# Substitutions in a nanobody against a DUF3862 protein

A phenylalanine on one of the target's strands is the only aromatic residue in the site examined here. The target is a DUF3862 domain-containing protein from Lacticaseibacillus pantheris, possibly a single domain of it, and the binder is a 116-residue nanobody. All structures and outcomes come from computation, not from experiment.

Target sequence: MKTDRKNDITLDAYNKITTSTSYDDVNKQLGEPNSINESVFSGTTTLIAVYMNKDMTQFATITFTNNAVSSKTETNLK

Starting nanobody: EVQLQASGGGLVQAGGSLRLSCAASRSIPNPAKNGWYRQAPGKQRELVASILTENILLYPDSVKGRFAISRDNAENTVYLQMNSLKPEDTAVYYCNTLLKDSDNFWGQGTQVTVSS

Predicted complex (target, then binder):
């Protein structure tokens, strides 16, 4: 897990992430994730990325199915 | 007012193991994050393990593969299993529970000392 982030993620940036956005495109908006977990089952790739702000109380969890956002949640983004 | 009690620290030789416990005074349903942090003298507090709502486990590279966080909801307790301990793991370890509404509860620290 990466522990440093140059720019904190805002709620506005999180809200602009839409379903089907690619992993690379999300990272252009939010920067690199602090953690990823990837699994492949029957040709389907699931990647879960955590984008955590410096104070570690503000973060987003974004799930990608086959390289496209399939779900997202956030905690305490501003 | 949930109180968290961290315990299980102590003195151990390098290569050894310890298991820390963080007991909550009552059940905390659906926290956003349970975490373990450590702070050595003169250093900033750092995250060493966390578990998010969907059981997503996060570890910094310095402890990945050596530390494991787990949660026992029946006992209202979060654990940190620490294996292959090194002198640089010496610190006071704190647990916390972050709620989705931003409330953040911290336990008292427990000292871990790893001798060479």
């Amino acid at each position: 897990m990466k522990t440093d982030r140059k720019n904190d993620i805002t709620l506005d940036a999180y809200n602009k992430i839409t379903t089907s956005t690619s992993y690379d495109d999300v990272n252009k908006q939010l920067g690199e994730p602090n953690s990823i977990n990837e699994s492949v089952f029957s040709g389907t790739t699931t990647l879960i990325a955590v984008y955590m702000n410096k104070d570690m109380t503000q973060f987003a969890t974004i799930t990608f199915t086959n390289n496209a956002v399939s779900s997202k949640t956030e905690t305490n983004l501003k | 007012e949930v109180q968290l009690q961290a315990s299980g620290g102590g003195l151990v030789q390098a290569g050894g193991s310890l298991r820390l416990s963080c007991a909550a005074s009552r059940s905390i349903p659906n926290p956003a994050k349970n975490g373990w942090y450590r702070q050595a003298p003169g250093k900033q507090r750092e995250l060493v393990a966390s578990i998010l709502t969907e059981n997503i486990l996060l570890y910094p590279d310095s402890v990945k593969g050596r530390f494991a966080i787990s949660r026992d909801n029946a006992e209202n307790t979060v654990y940190l299993q620490m294996n292959s301990l090194k002198p640089e793991d010496t610190a006071v370890y704190y647990c916390n529970t972050l709620l989705k509404d931003s409330d953040n509860f911290w336990g008292q620290g427990t000292q871990v000392t790893v001798s060479s």

Numbering runs sequentially along each chain and follows no antibody scheme. Substitutions are always in the binder, mostly in its binding loops, CDR1 to CDR3. Each variant is built on and compared with the baseline, the best design so far. The first baseline is the starting nanobody, which has no reliably modelled position on the target.

## L52F

Does L52F, in CDR2, at least match the baseline's predicted binding?

Result: Yes, it surpasses it and becomes the baseline. The nanobody now takes a definite position, with its Phe52 against target Val50 and Phe59. An aromatic ring probably covers this hydrophobic patch better than leucine can.

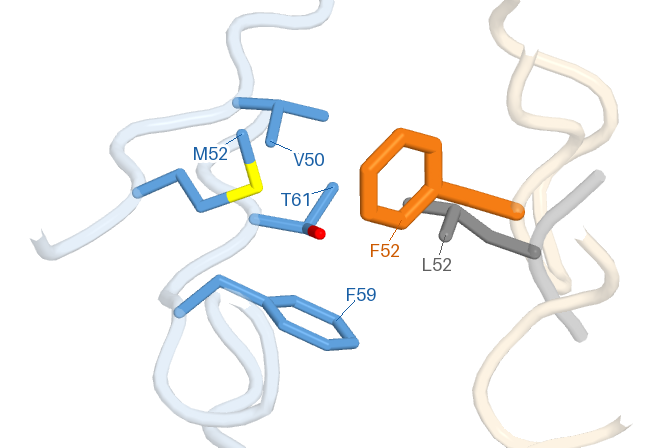
L52F beside target Val50, Met52, Phe59 and Thr61, with the old side chain gray, the new one orange and target residues blue. Each close-up shows one of several predicted models, with close polar atoms joined by dashes; some don't hold up in repeat predictions, and the text doesn't count them.

## A32V/K33P/F52L/E54Q

What would you anticipate from A32V/K33P/F52L/E54Q?

Result: A steep predicted decline, with no dependable pose. In the baseline, binder Ala32 rests on target Thr75, Glu54 on target Thr61, and Lys33 hydrogen-bonds to the target's Met56 backbone. Proline cannot donate that bond, and F52L undoes the earlier gain, but the effects cannot be separated.

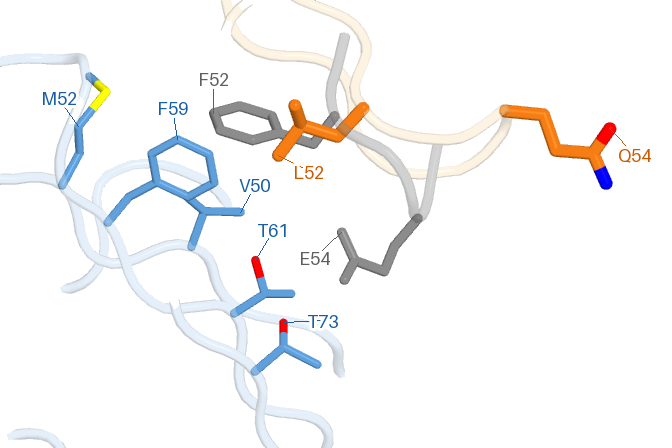
F52L and E54Q on the baseline pose, near target Val50, Phe59 and Thr61.

## L58S

Should L58S, in CDR2, be a priority to make?

Result: No, predicted binding falls sharply and the placement becomes uncertain. Binder Leu58 nestles among target Met1, Asn34, Ser35 and Met52. Small, polar serine probably leaves the methionines without a nonpolar partner.

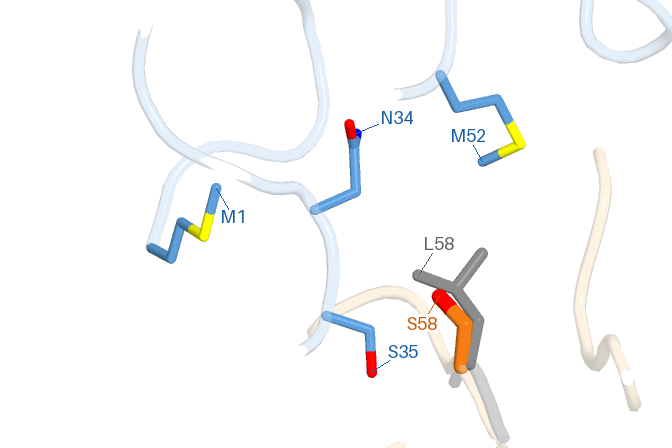
L58S with target Met1, Asn34, Ser35 and Met52.

## K33L

Is K33L, in CDR1, an upgrade or a downgrade?

Result: A predicted downgrade, with no trustworthy pose. Binder Lys33 lies against target Phe59 and hydrogen-bonds to the backbone of target Met56. Leucine offers nonpolar surface but no side-chain donor, which may explain the loss.

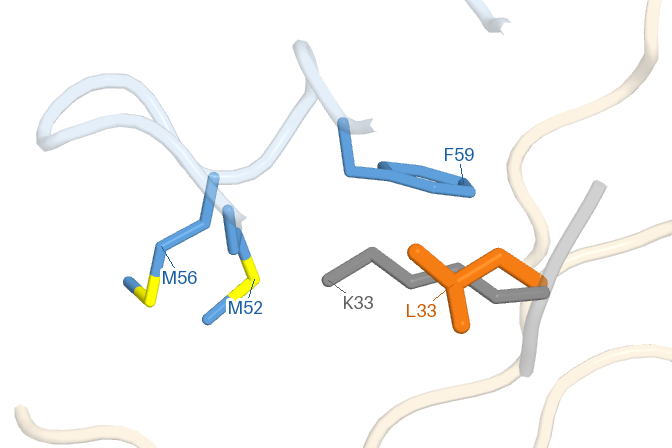
K33L on the baseline pose, near target Met52, Met56 and Phe59.

## L57I/L58V

What happens when the binder carries L57I/L58V?

Result: Predicted binding deteriorates greatly, and no clear pose emerges. Binder Leu57 bonds through its backbone to target Ser35, which isoleucine could also do in principle. Valine's shorter reach toward target Met1 and Met52 is the likelier problem, though neither change is tested alone.

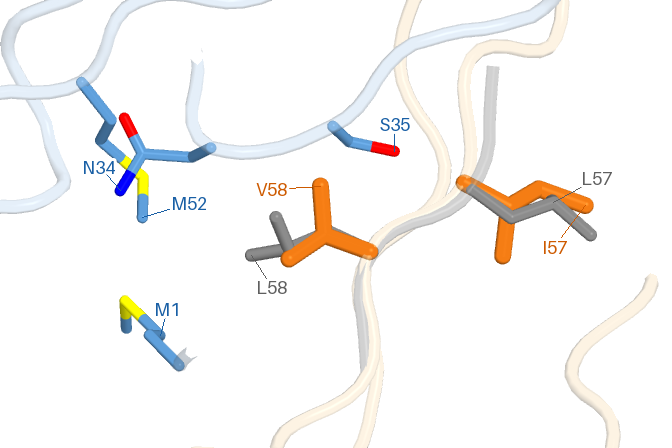
L57I and L58V on the baseline pose, near target Met1, Asn34, Ser35 and Met52.

## F52Y/E54G/I56L/L98F

Would F52Y/E54G/I56L/L98F leave binding unaffected?

Result: No, predicted binding drops heavily and the pose is unresolved. Besides altering binder positions 52 and 54, this variant reshapes Ile56, which sits on target Ser35, Asn37, Ile48 and Val50. It also enlarges CDR3's Leu98, which meets target Thr57 and Phe59. Crowding is plausible, but no single substitution can be blamed.

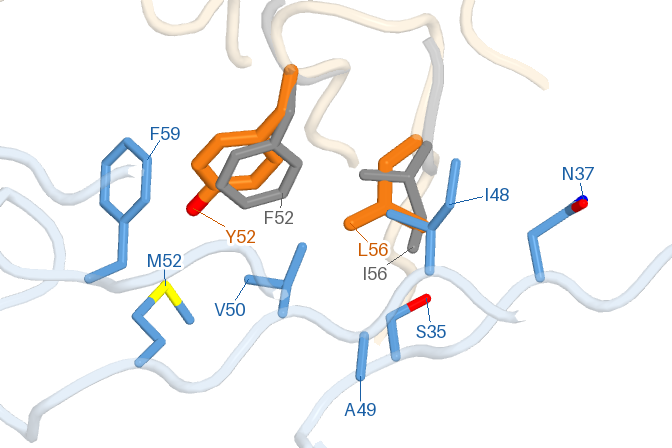
F52Y and I56L on the baseline pose, near target Asn37, Ile48, Val50 and Phe59.

## E54G/I56V

Does E54G/I56V, in CDR2, clear the bar set by the baseline?

Result: Yes, by a wide predicted margin, and both substitutions carry forward. Where binder Glu54 leaned on target Thr61, Gly54 makes a backbone hydrogen bond to target Asn37. Binder Val56 keeps target Ser35, Ile48 and Val50 and trades Asn37 for Ile36, while binder Ala32 gains contact with target Phe59.

Smaller residues may let the loop settle closer to the strands, though the credit belongs to the pair. E54G also appears in the previous variant, a reminder that a group's outcome does not judge each member.

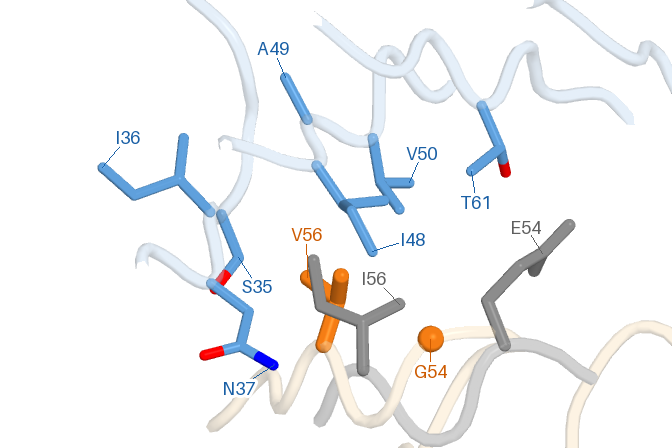
E54G and I56V with target Ser35, Ile36, Asn37, Ile48, Val50 and Thr61.

## T53V/L58G/L99I/S102H

What outcome would you expect from T53V/L58G/L99I/S102H?

Result: A large predicted decline, without a settled pose. Binder Thr53 only grazes target Ile48 and Thr61, and binder Leu99 and Ser102 only brush the area around target Thr75. The main suspect is L58G, which removes the side chain serving target Met1 and Met52.

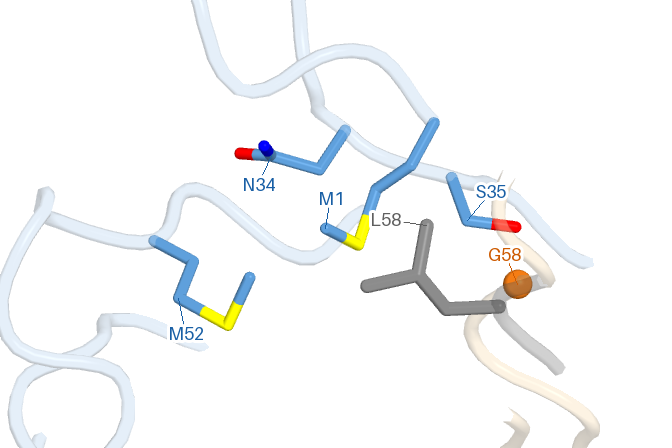
L58G on the baseline pose, near target Met1, Asn34, Ser35 and Met52.

## G54A/V56I/L58I/Y59F

Does G54A/V56I/L58I/Y59F deserve priority?

Result: No, predicted binding falls a long way and the docking is uncertain. Binder Tyr59 hardly reaches target Met1, but the other positions lie directly against the target's strands. Added carbon at binder positions 54 and 56, with shifted branching at 58, may spoil a close fit despite the similar chemistry.

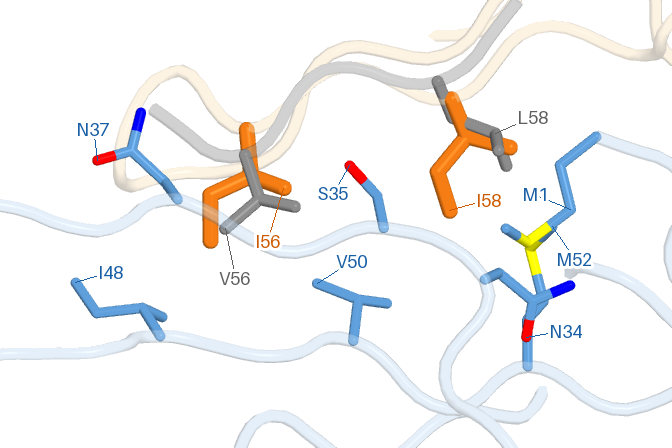
V56I and L58I with target Met1, Ser35, Ile48, Val50 and Met52.

## F52L/G54E/N55D/V56I

Is F52L/G54E/N55D/V56I a step up or down?

Result: A big predicted step down, with no reliable placement. Binder positions 52, 54 and 56 revert to their starting residues, undoing both gains so far. That probably suffices, so little is learned about adding a charge at binder Asn55, which skims target Asn37.

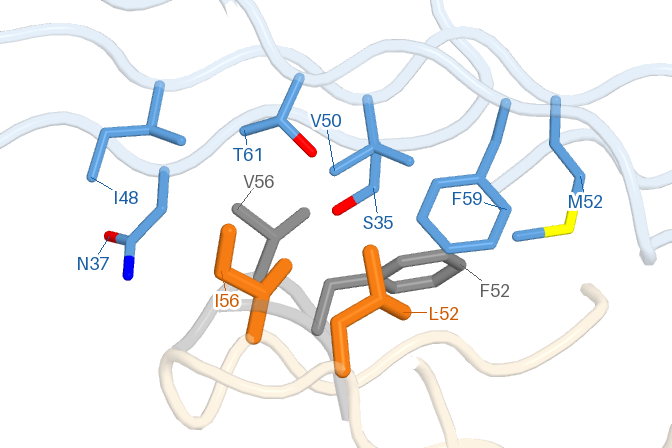
F52L and V56I with target Asn37, Ile48, Val50 and Phe59.

## F52W/G54L/L58R/N104D

How does binding respond to F52W/G54L/L58R/N104D?

Result: It is predicted to deteriorate severely, and the pose is undefined. Binder Asn104 is peripheral, just reaching target Thr57. The CDR2 changes add bulk against target Val50 and Phe59, bulk near target Asn37, and charge beside the target's methionines. Any of these could disrupt the fit.

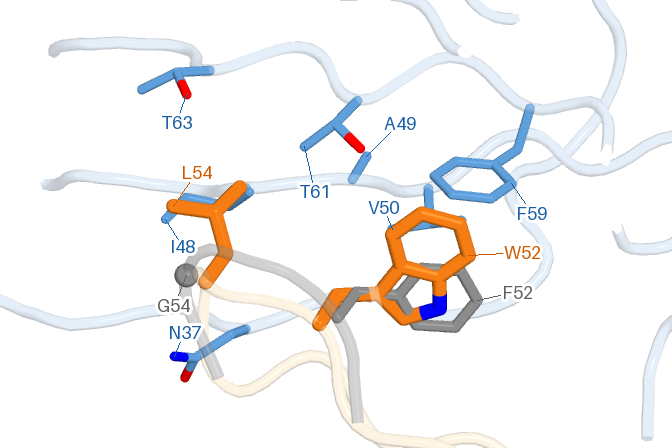
F52W and G54L on the baseline pose, near target Asn37, Ile48, Val50 and Phe59.

## P31I/T53I/L98Q/N104Q

Is it true that P31I/T53I/L98Q/N104Q makes no difference?

Result: No, predicted binding rises, and this variant becomes the baseline. Binder Gln98 keeps leucine's contacts with target Thr57 and Phe59, reaches target Thr75 and hydrogen-bonds to the Thr57 backbone. Nearby, binder Lys100 gains a backbone hydrogen bond to target Thr75, and binder Ser102 settles against target Asn76.

Binder position 31 has no steady contact before or after, and positions 53 and 104 remain marginal. Glutamine's mix of carbon chain and polar tip makes L98Q the likeliest contributor, but no variant isolates it.

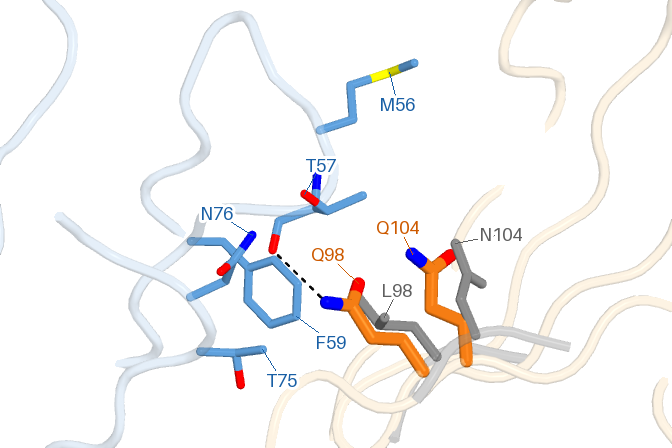
L98Q and N104Q with target Thr57, Phe59, Thr75 and Asn76.

## L57P/L58E

Is L57P/L58E at least as good as the baseline?

Result: No, it is predicted to fall far short, with no convincing pose. Proline lacks an amide hydrogen and restricts the backbone, so it could disturb binder position 57's bond to target Ser35. Glutamate, meanwhile, brings a charge to where binder Leu58 meets target Met1 and Met52.

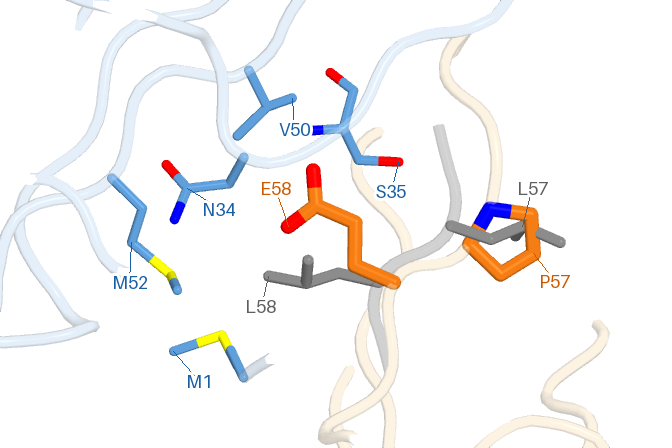
L57P and L58E on the baseline pose, near target Met1, Asn34, Ser35 and Met52.

## I53P/S102F

What would you anticipate on trying I53P/S102F?

Result: A marked predicted decline, leaving the placement in doubt. Binder Ser102 hydrogen-bonds to the backbone of target Asn76, which phenylalanine's side chain cannot do. Binder Ile53 only grazes target Ile48, Thr61 and Thr73, but proline there could bend the loop between Phe52 and Gly54.

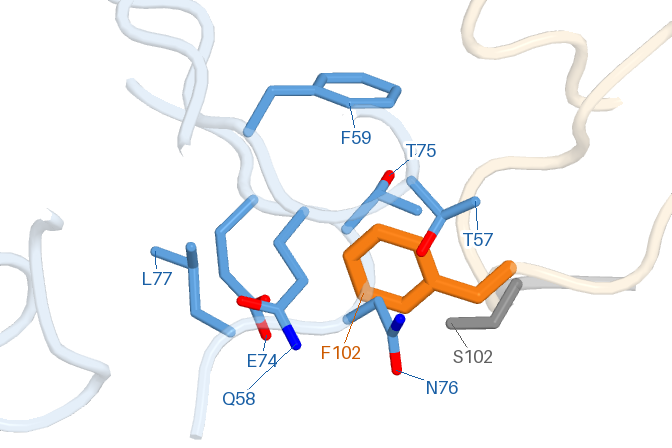
S102F on the baseline pose, near target Glu74, Thr75 and Asn76.

## K33L on the current baseline

Should K33L be prioritized in this background?

Result: No, predicted binding falls sharply, although a pose survives. Binder Leu33 still touches target Phe59, but the hydrogen bond to the target's Met56 backbone is gone. Binder Pro60 also loses target Met1, and binder Gln98 loses target Phe59. With the same substitution unfavorable in both backgrounds, lysine's polar tip appears to help position the whole nanobody.

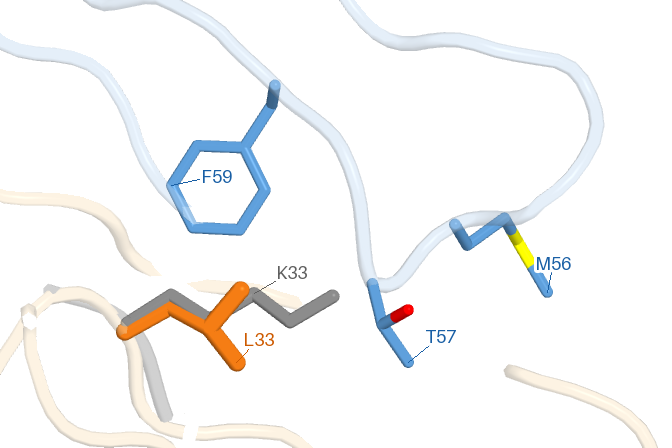
K33L with target Met56, Thr57 and Phe59.

## I53S/N55H

Is I53S/N55H an upgrade or a downgrade?

Result: A major predicted downgrade, with no firm pose. Binder Ile53 only brushes the target, as does binder Asn55 at target Asn37, so direct contacts do not explain the loss. Both flank binder Gly54 and may influence the loop's shape.

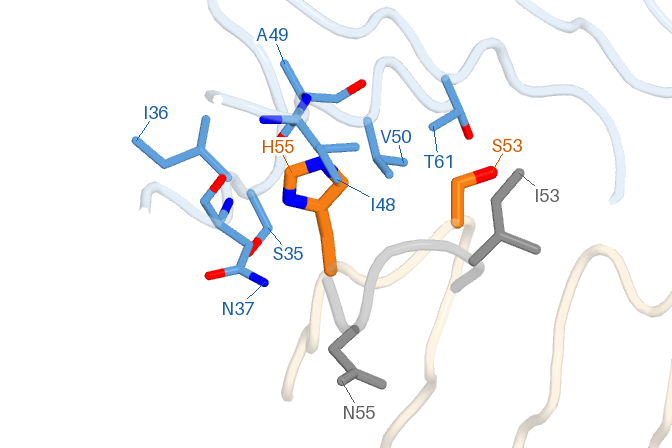
I53S and N55H on the baseline pose, near target Asn37, Ile48 and Thr61.

## L58R

What happens to binding with L58R alone?

Result: It is predicted to worsen greatly, and the nanobody has no dependable position. Arginine puts a long, charged side chain where binder Leu58 fits among target Met1, Asn34, Ser35 and Met52. Together with L58S, this suggests a need for a medium-sized hydrophobic residue.

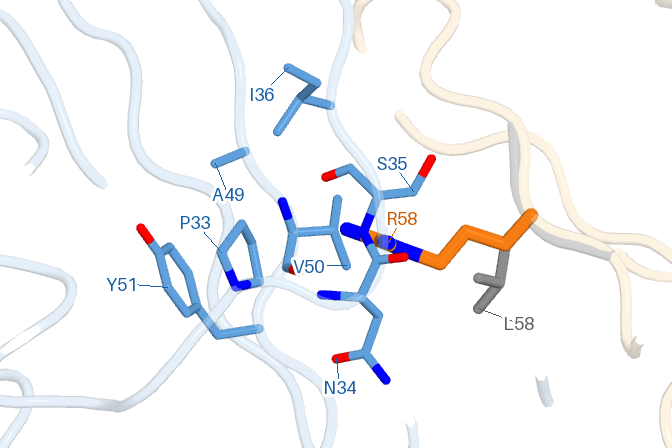
L58R on the baseline pose, near target Asn34, Ser35 and Val50.

## V56A

Would V56A, in CDR2, leave binding unchanged?

Result: No, predicted binding drops steeply. Binder Ala56 keeps target Ile48 but loses Ser35, Ile36 and Val50. The backbone hydrogen bond to target Asn37 passes from binder Gly54 to Leu57, while binder Pro60 loses target Met1 and binder Gln98 loses target Thr75. Alanine seems too small to hold the loop in place.

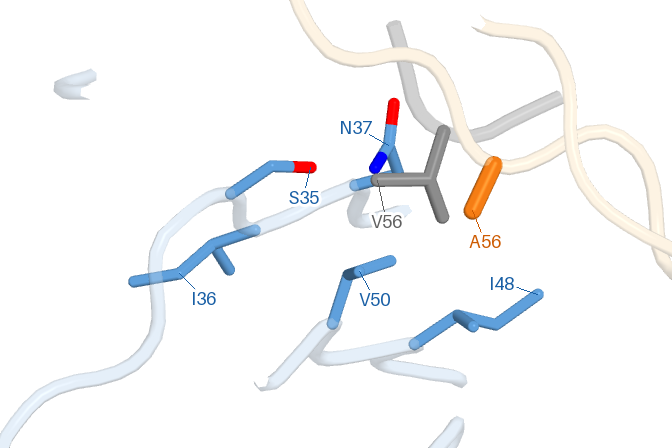
V56A with target Ser35, Ile36, Asn37, Ile48 and Val50.

## F52Q

Does F52Q, in CDR2, keep up with the baseline?

Result: No, it is predicted to lag far behind, without a credible pose. Glutamine replaces the ring lying on target Val50 and Phe59 with a flexible, polar side chain, probably a poor partner for that nonpolar surface.

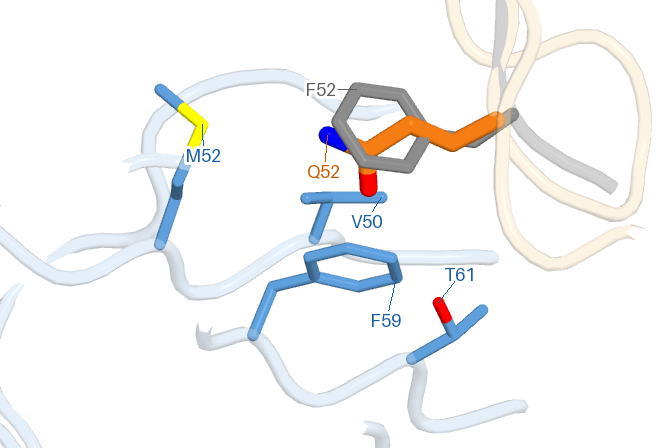
F52Q on the baseline pose, near target Val50, Met52, Phe59 and Thr61.

## The best design

The best design combines L52F, E54G/I56V and P31I/T53I/L98Q/N104Q. Its predicted binding is far better than the starting nanobody's, and its interface is modelled with confidence.

Final nanobody: EVQLQASGGGLVQAGGSLRLSCAASRSIPNIAKNGWYRQAPGKQRELVASIFIGNVLLYPDSVKGRFAISRDNAENTVYLQMNSLKPEDTAVYYCNTQLKDSDQFWGQGTQVTVSS

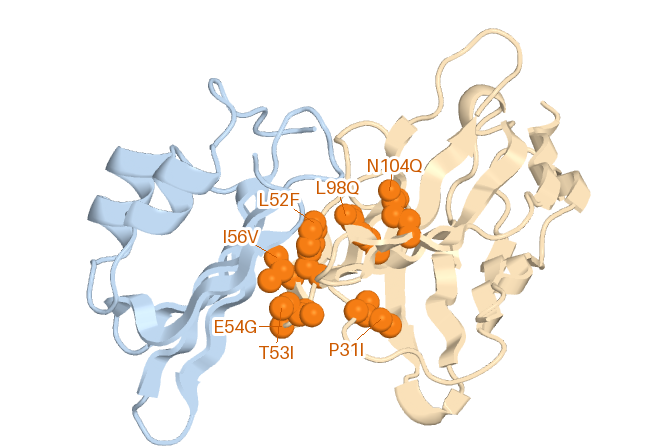
The whole final complex, with the target pale blue, the binder pale orange and side chains that differ from the start as orange spheres.

## What this target wants from a binder

The predictions favor a closely fitting CDR2 on the target's strands. That means phenylalanine at binder position 52 for target Val50 and Phe59, valine at 56 for target Ile48, Val50 and their neighbors, and leucine at 58 for target Met1 and Met52. Binder Gly54 and Leu57 add backbone hydrogen bonds to target Asn37 and Ser35.

Around this core, the predictions favor polar side chains that reach the backbone of the target's loops: binder Lys33 to Met56, Gln98 to Thr57 and Ser102 to Asn76. The evidence is strongest for Lys33, since the others change only in groups. Binder Lys100 adds a backbone bond to target Thr75, Ala32 helps cover target Phe59, and framework Leu47 and Pro60 rest on target Met56 and Met1, respectively.

The predictions argue against leucine or glutamine at binder position 52, alanine at 56, serine or arginine at 58, and leucine at 33. Prolines in the contact loops and larger residues at 54 also warrant caution, though that evidence comes only from combined substitutions.